Fitting a nanobody to the charged and nonpolar surface of a death-on-curing toxin

A surface that mixes hydrocarbon with charge poses a chemical problem: a binder must cover the nonpolar side chains while compensating every charged group it takes out of water. The site considered here, on a type II toxin-antitoxin system death-on-curing family toxin from Enterococcaceae, is such a surface. Its helices carry methionine, isoleucine and valine beside arginine and lysine, with acidic residues on the neighbouring strands and loops. All structures and binding outcomes described here are computed rather than measured.

The target sequence is: MIYLTEQQIVAINTMLIRRYSPKEPIELFNQNSLIMAVEQPKQAVFGKEIYPTIYDKAAILLINIVKKHPFANANKRTGFMSAHVFLKVNGYELNADQESSEQLTVKVATFIGDFEVLKSEVAHFFKKYAYLKE

The starting binder, a nanobody of 113 residues, is: QVQLQESGGGLVQPGGSLRLSCAASGTTISDGFLGWYRQAPGKERELVASILFDVFPLYAESVEGRFTISRDNVKNTLYLQMNSLKPEDTAMYYCRDEFDFSWGQGTQVTVSS

The two are predicted to dock like this:
Amino acid sequence: MIYLTEQQIVAINTMLIRRYSPKEPIELFNQNSLIMAVEQPKQAVFGKEIYPTIYDKAAILLINIVKKHPFANANKRTGFMSAHVFLKVNGYELNADQESSEQLTVKVATFIGDFEVLKSEVAHFFKKYAYLKE
Amino acid sequence: QVQLQESGGGLVQPGGSLRLSCAASGTTISDGFLGWYRQAPGKERELVASILFDVFPLYAESVEGRFTISRDNVKNTLYLQMNSLKPEDTAMYYCRDEFDFSWGQGTQVTVSS
């Protein structure tokens, strides 16, 4: 399993701001939120991973970035693109379009309720649209 | 609006080489996440190579060691250097912008005796 680093997620945020909102500041607002986003997909309790599938790992990565706002700007796009990159480096191609990806990130950003419901919906999205390339 | 234009395809003998180009507009390639894909007849599109930041390029197992992805930031162009070509490399080759999922029109590569 190949995981993204803090530096790689910062680079994704920087590139997205330059492309889509170049007048907005490029700034890490909360380093602890970024550390959590990087580390939480790896978590295990008593040797058992809390997020055992790649879809669960991609989901928690996206949710943490979108909900916990580690950056000043572009957290929704950064969250989605970080999950996309995570899937790709692990051999999964994400066959999604711009509309469905935007709908997903807005849903995550506005969601109020049980975290397990949200995580399951996001993991299902990745299971539906990602395939293993071999 | 990102626009991608592939070129450099053609007919080549086994063991030969080609260099594909993808000219990008509406995006700066140095700040982009771009990839090369291919689609052989009767098959789905598959990833060939992807370049992500300056970390390192990703390659499909079937092309590793033979193909090299690179970019020219001055020309705003993505390249795929294809060496030691095989008949199974015959496909339509596409570039893709991974940020908005847009595709180029494709360029045909045919490897035949």

Residues are numbered sequentially along each chain, not by an antibody scheme. In the starting model, the binder's CDR3 loop sets Asp97 and Asp100 against target Arg19, Glu98 against target His84 and Lys88, and Phe99 and Phe101 on separate patches of the surface. CDR1 reaches the target's arginines and its Met81 to Lys88 stretch, CDR2 lies over the region from Gln8 to Met15, and framework Tyr37 hydrogen bonds to target Lys88 and Glu93. Each round mutates the running best and is compared with it.

The first round tests F101Y, and benchmarked against the starting design, the variant ranks far lower for predicted binding. The binder's Phe101, in CDR3, rests against target Phe80, His84, Ala96 and Asp97. Tyrosine adds only a hydroxyl, yet the complex can no longer be modelled reliably. The hydroxyl may be hard to accommodate in this arrangement, although there are no new contacts from which to judge.

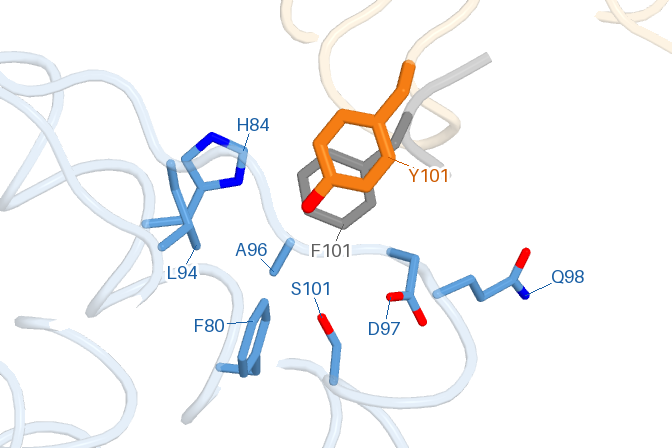
F101Y beside target Phe80, His84, Ala96 and Asp97, with the old side chain in gray, the new one in orange and target residues in blue. Here and below, any dashes link polar atoms that lie close in one sampled model; the text follows the consensus of the predictions, so the two can differ.

The next round tries G32S, and there is reason to expect stronger binding from it. Gly32, in CDR1, only grazes target Met15, whereas serine forms a hydrogen bond to target Arg19. The binder's Thr27 gives up its own bond to that arginine, so the gain may reflect a better placed partner or a less flexible loop. Ser32 is carried forward.

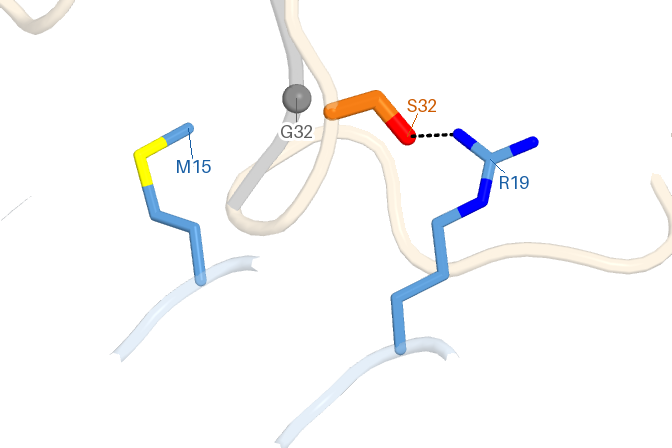
G32S with target Met15 and Arg19.

Following D31N/F53Y/F56L/F99L, the target is predicted to be bound less well than by the running best. In CDR1, Asn31 extends contact from target Arg18 to Arg19, but lacks the negative charge of aspartate. In CDR2, Tyr53 trades the phenylalanine's contacts with target Gln8, Ala11, Ile12 and Met15 for a hydrogen bond to Arg18, while Leu56 reaches target Val89. Leu99 keeps the neighbours that Phe99 had, and the binder's Glu98 loses its hydrogen bond to target His84. Lost nonpolar burial is a plausible cost, but no single mutation can be blamed.

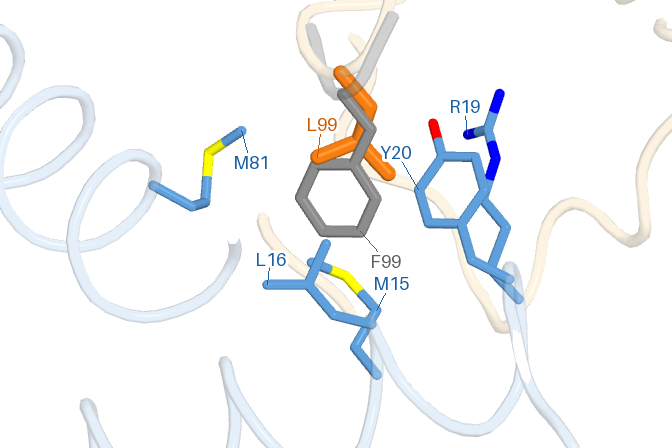
F99L among target Met15, Leu16, Arg19, Tyr20 and Met81.

Introducing F101Y into the Ser32 design is expected to lower binding. Here Phe101 lies against target Phe80, Ala96, Asp97 and Gln98, while tyrosine makes only glancing contact with Phe80, His84, Ala96 and Ser101. The bond from binder Glu98 to target His84 also disappears, suggesting that a poorly seated ring disturbs the rest of CDR3.

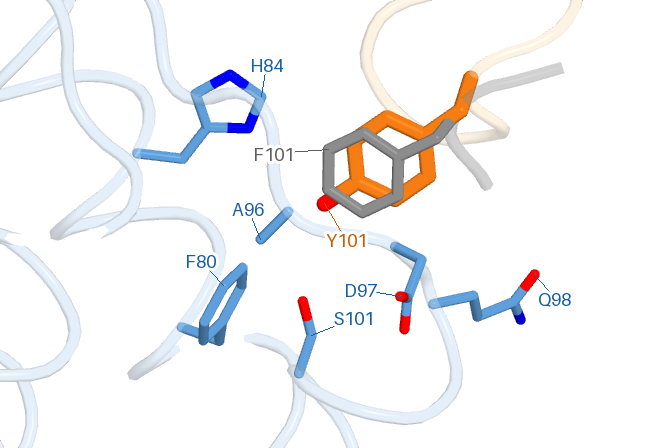
F101Y near target Phe80, His84, Ala96, Asp97, Gln98 and Ser101.

The next entry, F99D, is a large predicted regression from the running best. The binder's Phe99 occupies a mostly nonpolar patch formed by target Met15, Leu16, Arg19, Tyr20 and Met81, and the aspartate variant yields no trustworthy model of the complex. Despite the nearby arginine, a small carboxylate probably covers too little of this patch and is costly to strip of water.

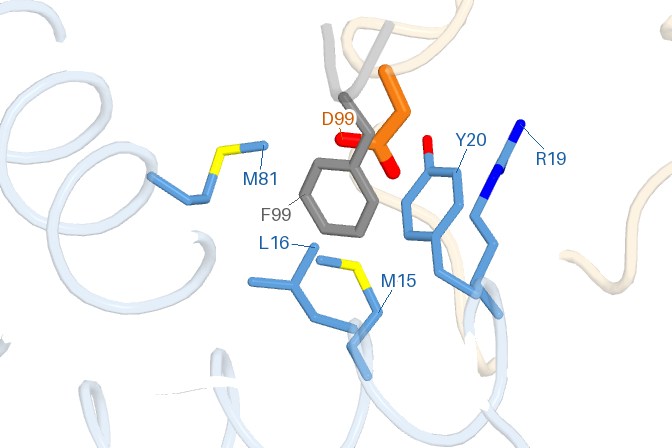
F99D with target Met15, Leu16, Arg19, Tyr20 and Met81.

Benchmarked against the running best, the V55D variant ranks far higher for predicted binding. Neither valine nor aspartate at this CDR2 position makes persistent contact with the target in these models. The changes lie elsewhere: binder Phe33 leaves target Lys88 and gains Ile12 and Met15, while binder Phe53 takes over target Val85 from binder Leu52. Aspartate may favor a different seating of the loops, but its own contacts do not explain the gain. Asp55 is retained.

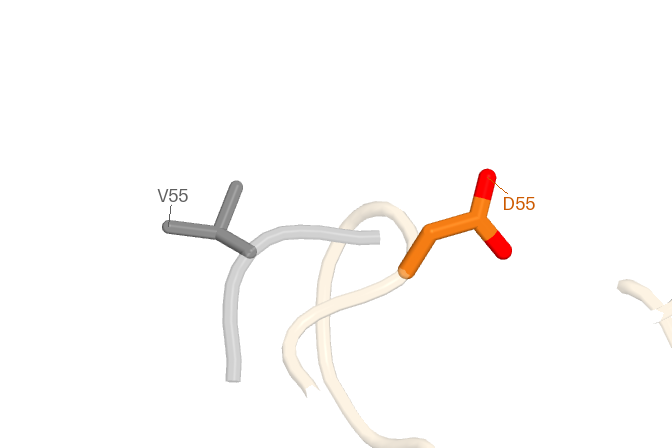
V55D, with the old binder laid onto the new pose and no target residue close enough to be drawn.

With Asp55 in place, F101Y is tried again, and there is reason to expect weaker binding. Of the target residues that Phe101 contacts, tyrosine keeps Gln98 and lets go of Phe80, Ala96 and Asp97. Binder Glu98 again loses its bond to target His84. New contacts from binder Phe56 to target Ile2 and Val89 apparently do not compensate.

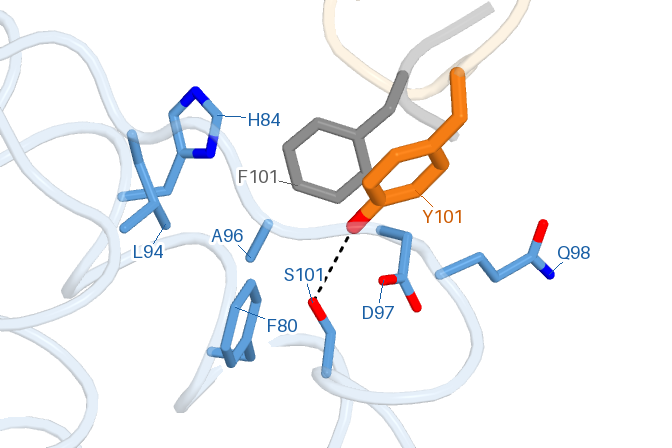
F101Y in the Asp55 design, with target Phe80, His84, Ala96, Asp97 and Gln98.

Following E98Q, the target is predicted to be bound far less well than by the running best. The binder's Glu98 hydrogen bonds to target His84 and forms a salt bridge with Lys88, although it also sits near the negative charge of target Glu93. Glutamine is nearly the same shape and would remove that repulsion, yet the variant has no dependable placement on the target. The attraction to Lys88 seems to be worth more than the repulsion costs.

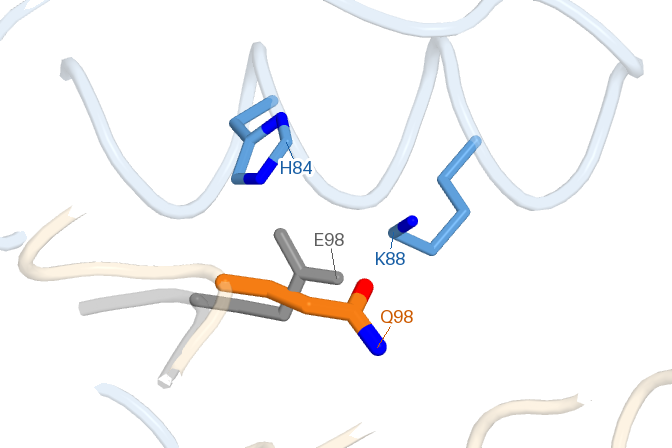
E98Q beside target His84 and Lys88, with the variant laid onto the earlier design's pose.

Introducing F33I/E98W/F99M/F101W is expected to lower binding sharply. The mutations shrink the CDR1 side chain that covers target Ile12, Met15 and Val85, remove the acid facing target Lys88, and replace both CDR3 phenylalanines, one with a flexible chain and one with a larger ring. No credible complex emerges. The lost charge could suffice, given E98Q, but the effects cannot be separated.

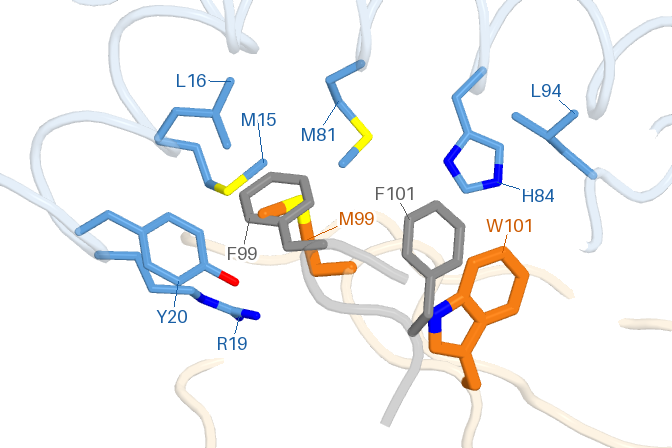
F99M and F101W with target Met15, Leu16, Arg19, Tyr20, Met81, His84 and Leu94.

E98Y, the next entry, is predicted to fall far behind the running best. Tyrosine can form hydrogen bonds, but it is bulky and cannot reproduce the glutamate's salt bridge with target Lys88, and the binder's position again becomes uncertain. That both an amide and an aromatic ring fare poorly points to charge as the missing property.

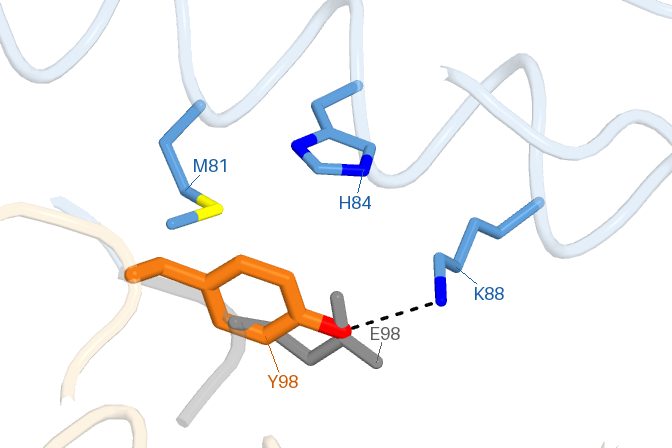
E98Y with target Met81, His84 and Lys88.

Benchmarked against the running best, the T27Y/I29V/F33I/E98D variant ranks higher for predicted binding. In CDR1, Tyr27 lies against target Arg19, which threonine had only brushed, and position 29 remains out of regular contact. Ile33 gives up the phenylalanine's packing and only skims target Met81 and Val85. In CDR3, Asp98 preserves the hydrogen bond to target His84 and the salt bridge to Lys88, and also nestles against His84, with Glu93 still nearby. A shorter acid is evidently tolerated, but the gain belongs to the set, and all four mutations are carried forward.

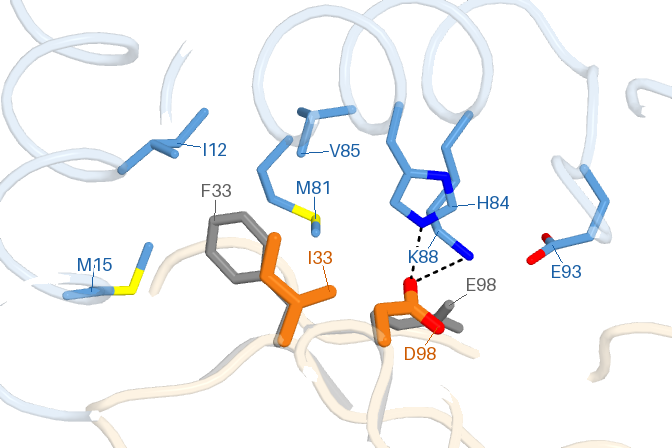
E98D and F33I with target Ile12, Met15, Met81, His84, Val85, Lys88 and Glu93.

The next round combines Y27T/T28L/L58V/F101Y, and there is reason to expect much weaker binding. Thr27 contacts and hydrogen bonds to target Arg19, while position 28 has no regular partner before or after. Shortening CDR2 Leu58 to valine loosens its contact with target Lys88. Tyr101 hydrogen bonds to target Ser101 but leaves Phe80 and Ala96, and binder Asp100 loses its salt bridge to target Arg19. These losses may add up, although their shares are unknown.

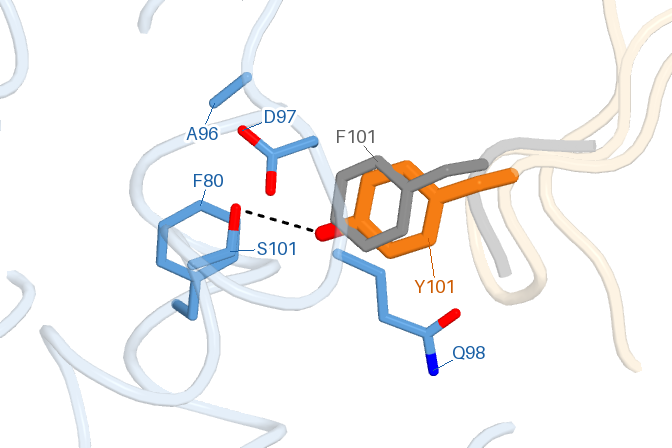
F101Y with target Phe80, Ala96, Asp97, Gln98 and Ser101.

Following F101Y alone, the target is predicted to be bound about as well as by the running best. This time tyrosine keeps target Phe80, Ala96 and Asp97, and exchanges Gln98 and Ser101 for contact and a hydrogen bond with His84. Against this, binder Phe99 loses a backbone hydrogen bond to target Tyr20, and binder Arg96 approaches the positive target Lys88. Tyrosine's cost thus appears to depend on whether the surrounding design lets its ring stay seated. Phe101 remains.

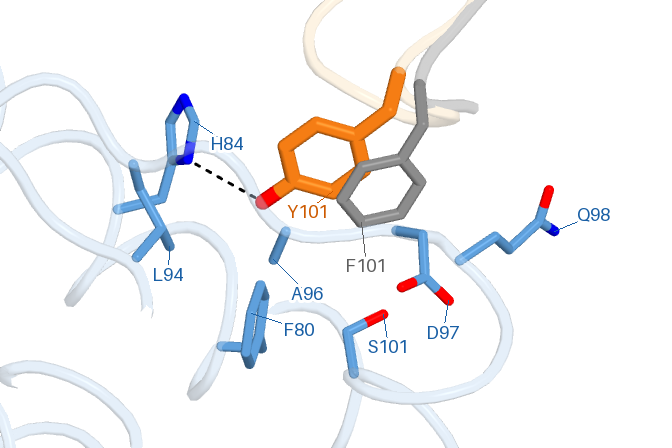
F101Y in the Asp98 design, with target Phe80, His84, Ala96, Asp97, Gln98 and Ser101.

Introducing Y27T by itself is expected to lower binding. Threonine still touches target Arg19 and adds a hydrogen bond, and framework Leu47 gains contact with target Lys88, so the loss is not evident from the contacts alone. The broad face of tyrosine may suit arginine better than a small hydroxyl-bearing side chain does. This reversal supports a contribution from Tyr27 to the earlier combined gain.

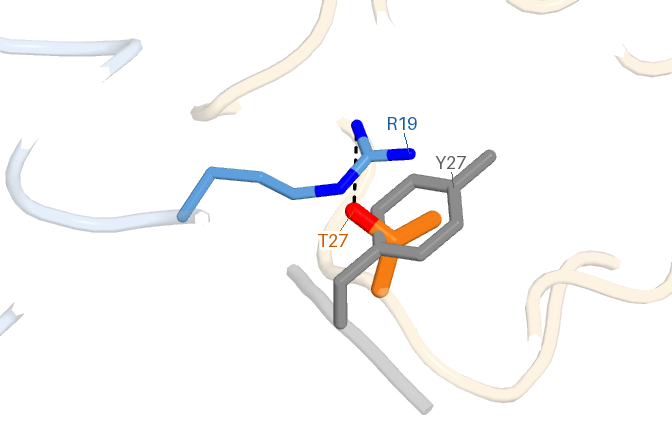
Y27T beside target Arg19.

The entry for F53L shows essentially no predicted change from the running best. In CDR2, Leu53 keeps the phenylalanine's contacts with target Gln8 and Ile12 and adds Met15. This patch appears to accept nonpolar bulk without requiring an aromatic ring. With nothing gained, Phe53 stays.

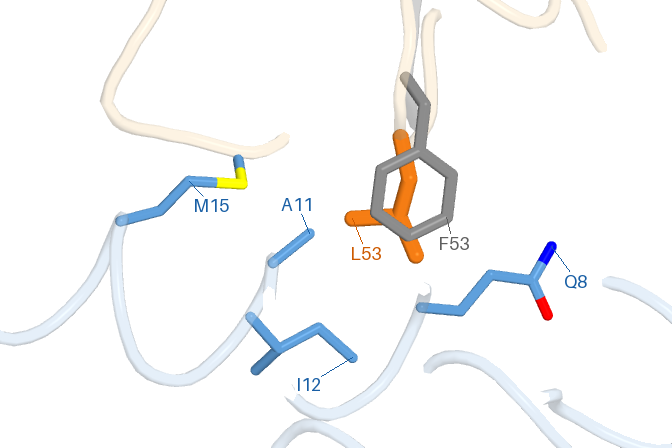
F53L with target Gln8, Ala11, Ile12 and Met15.

Benchmarked against the running best, the F56L variant ranks about equally for predicted binding. Phe56, also in CDR2, has no lasting contact with the target, and leucine only grazes target Gln8. The position seems peripheral in this design, and the mutation is not adopted.

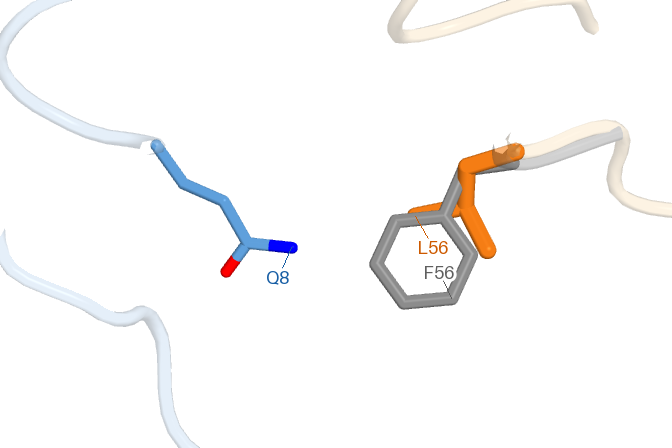
F56L near target Gln8.

The best design overall therefore carries T27Y/I29V/G32S/F33I/V55D/E98D. Its interface is modelled with confidence, and it ranks far above the starting nanobody for predicted binding.

Its sequence is: QVQLQESGGGLVQPGGSLRLSCAASGYTVSDSILGWYRQAPGKERELVASILFDDFPLYAESVEGRFTISRDNVKNTLYLQMNSLKPEDTAMYYCRDDFDFSWGQGTQVTVSS

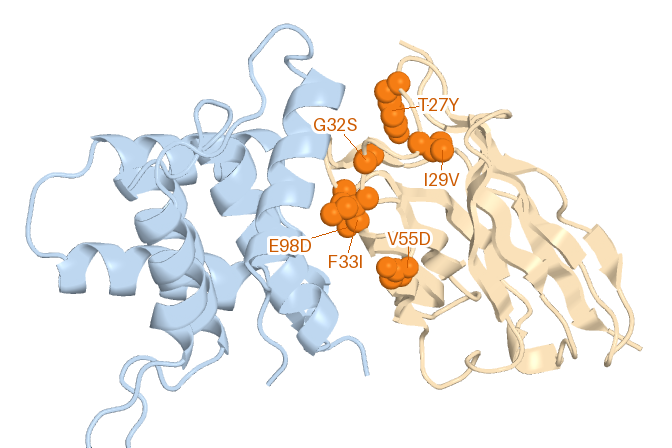
The whole final complex, with the target in pale blue, the binder in pale orange and side chains that differ from the start as orange spheres.

The predictions favor a binder that pairs the target's basic residues with acids and covers its nonpolar patches with hydrocarbon. Target Arg19 is engaged by binder Asp97 and Asp100, by the hydroxyl of Ser32 and by the ring of Tyr27. Target His84 and Lys88 call for glutamate or aspartate at binder position 98, with binder Tyr37 and Leu58 also meeting the lysine. Phenylalanine at binder position 99 suits the patch around target Met15, Leu16 and Met81, and at position 101 it suits the one around target Phe80 and Ala96. Binder position 53 accepts phenylalanine or leucine, and aspartate is favored over valine at position 55 although it makes no direct contact. The predictions argue against a neutral side chain at binder position 98, an acid at 99, and tyrosine at 101, which at best matches phenylalanine.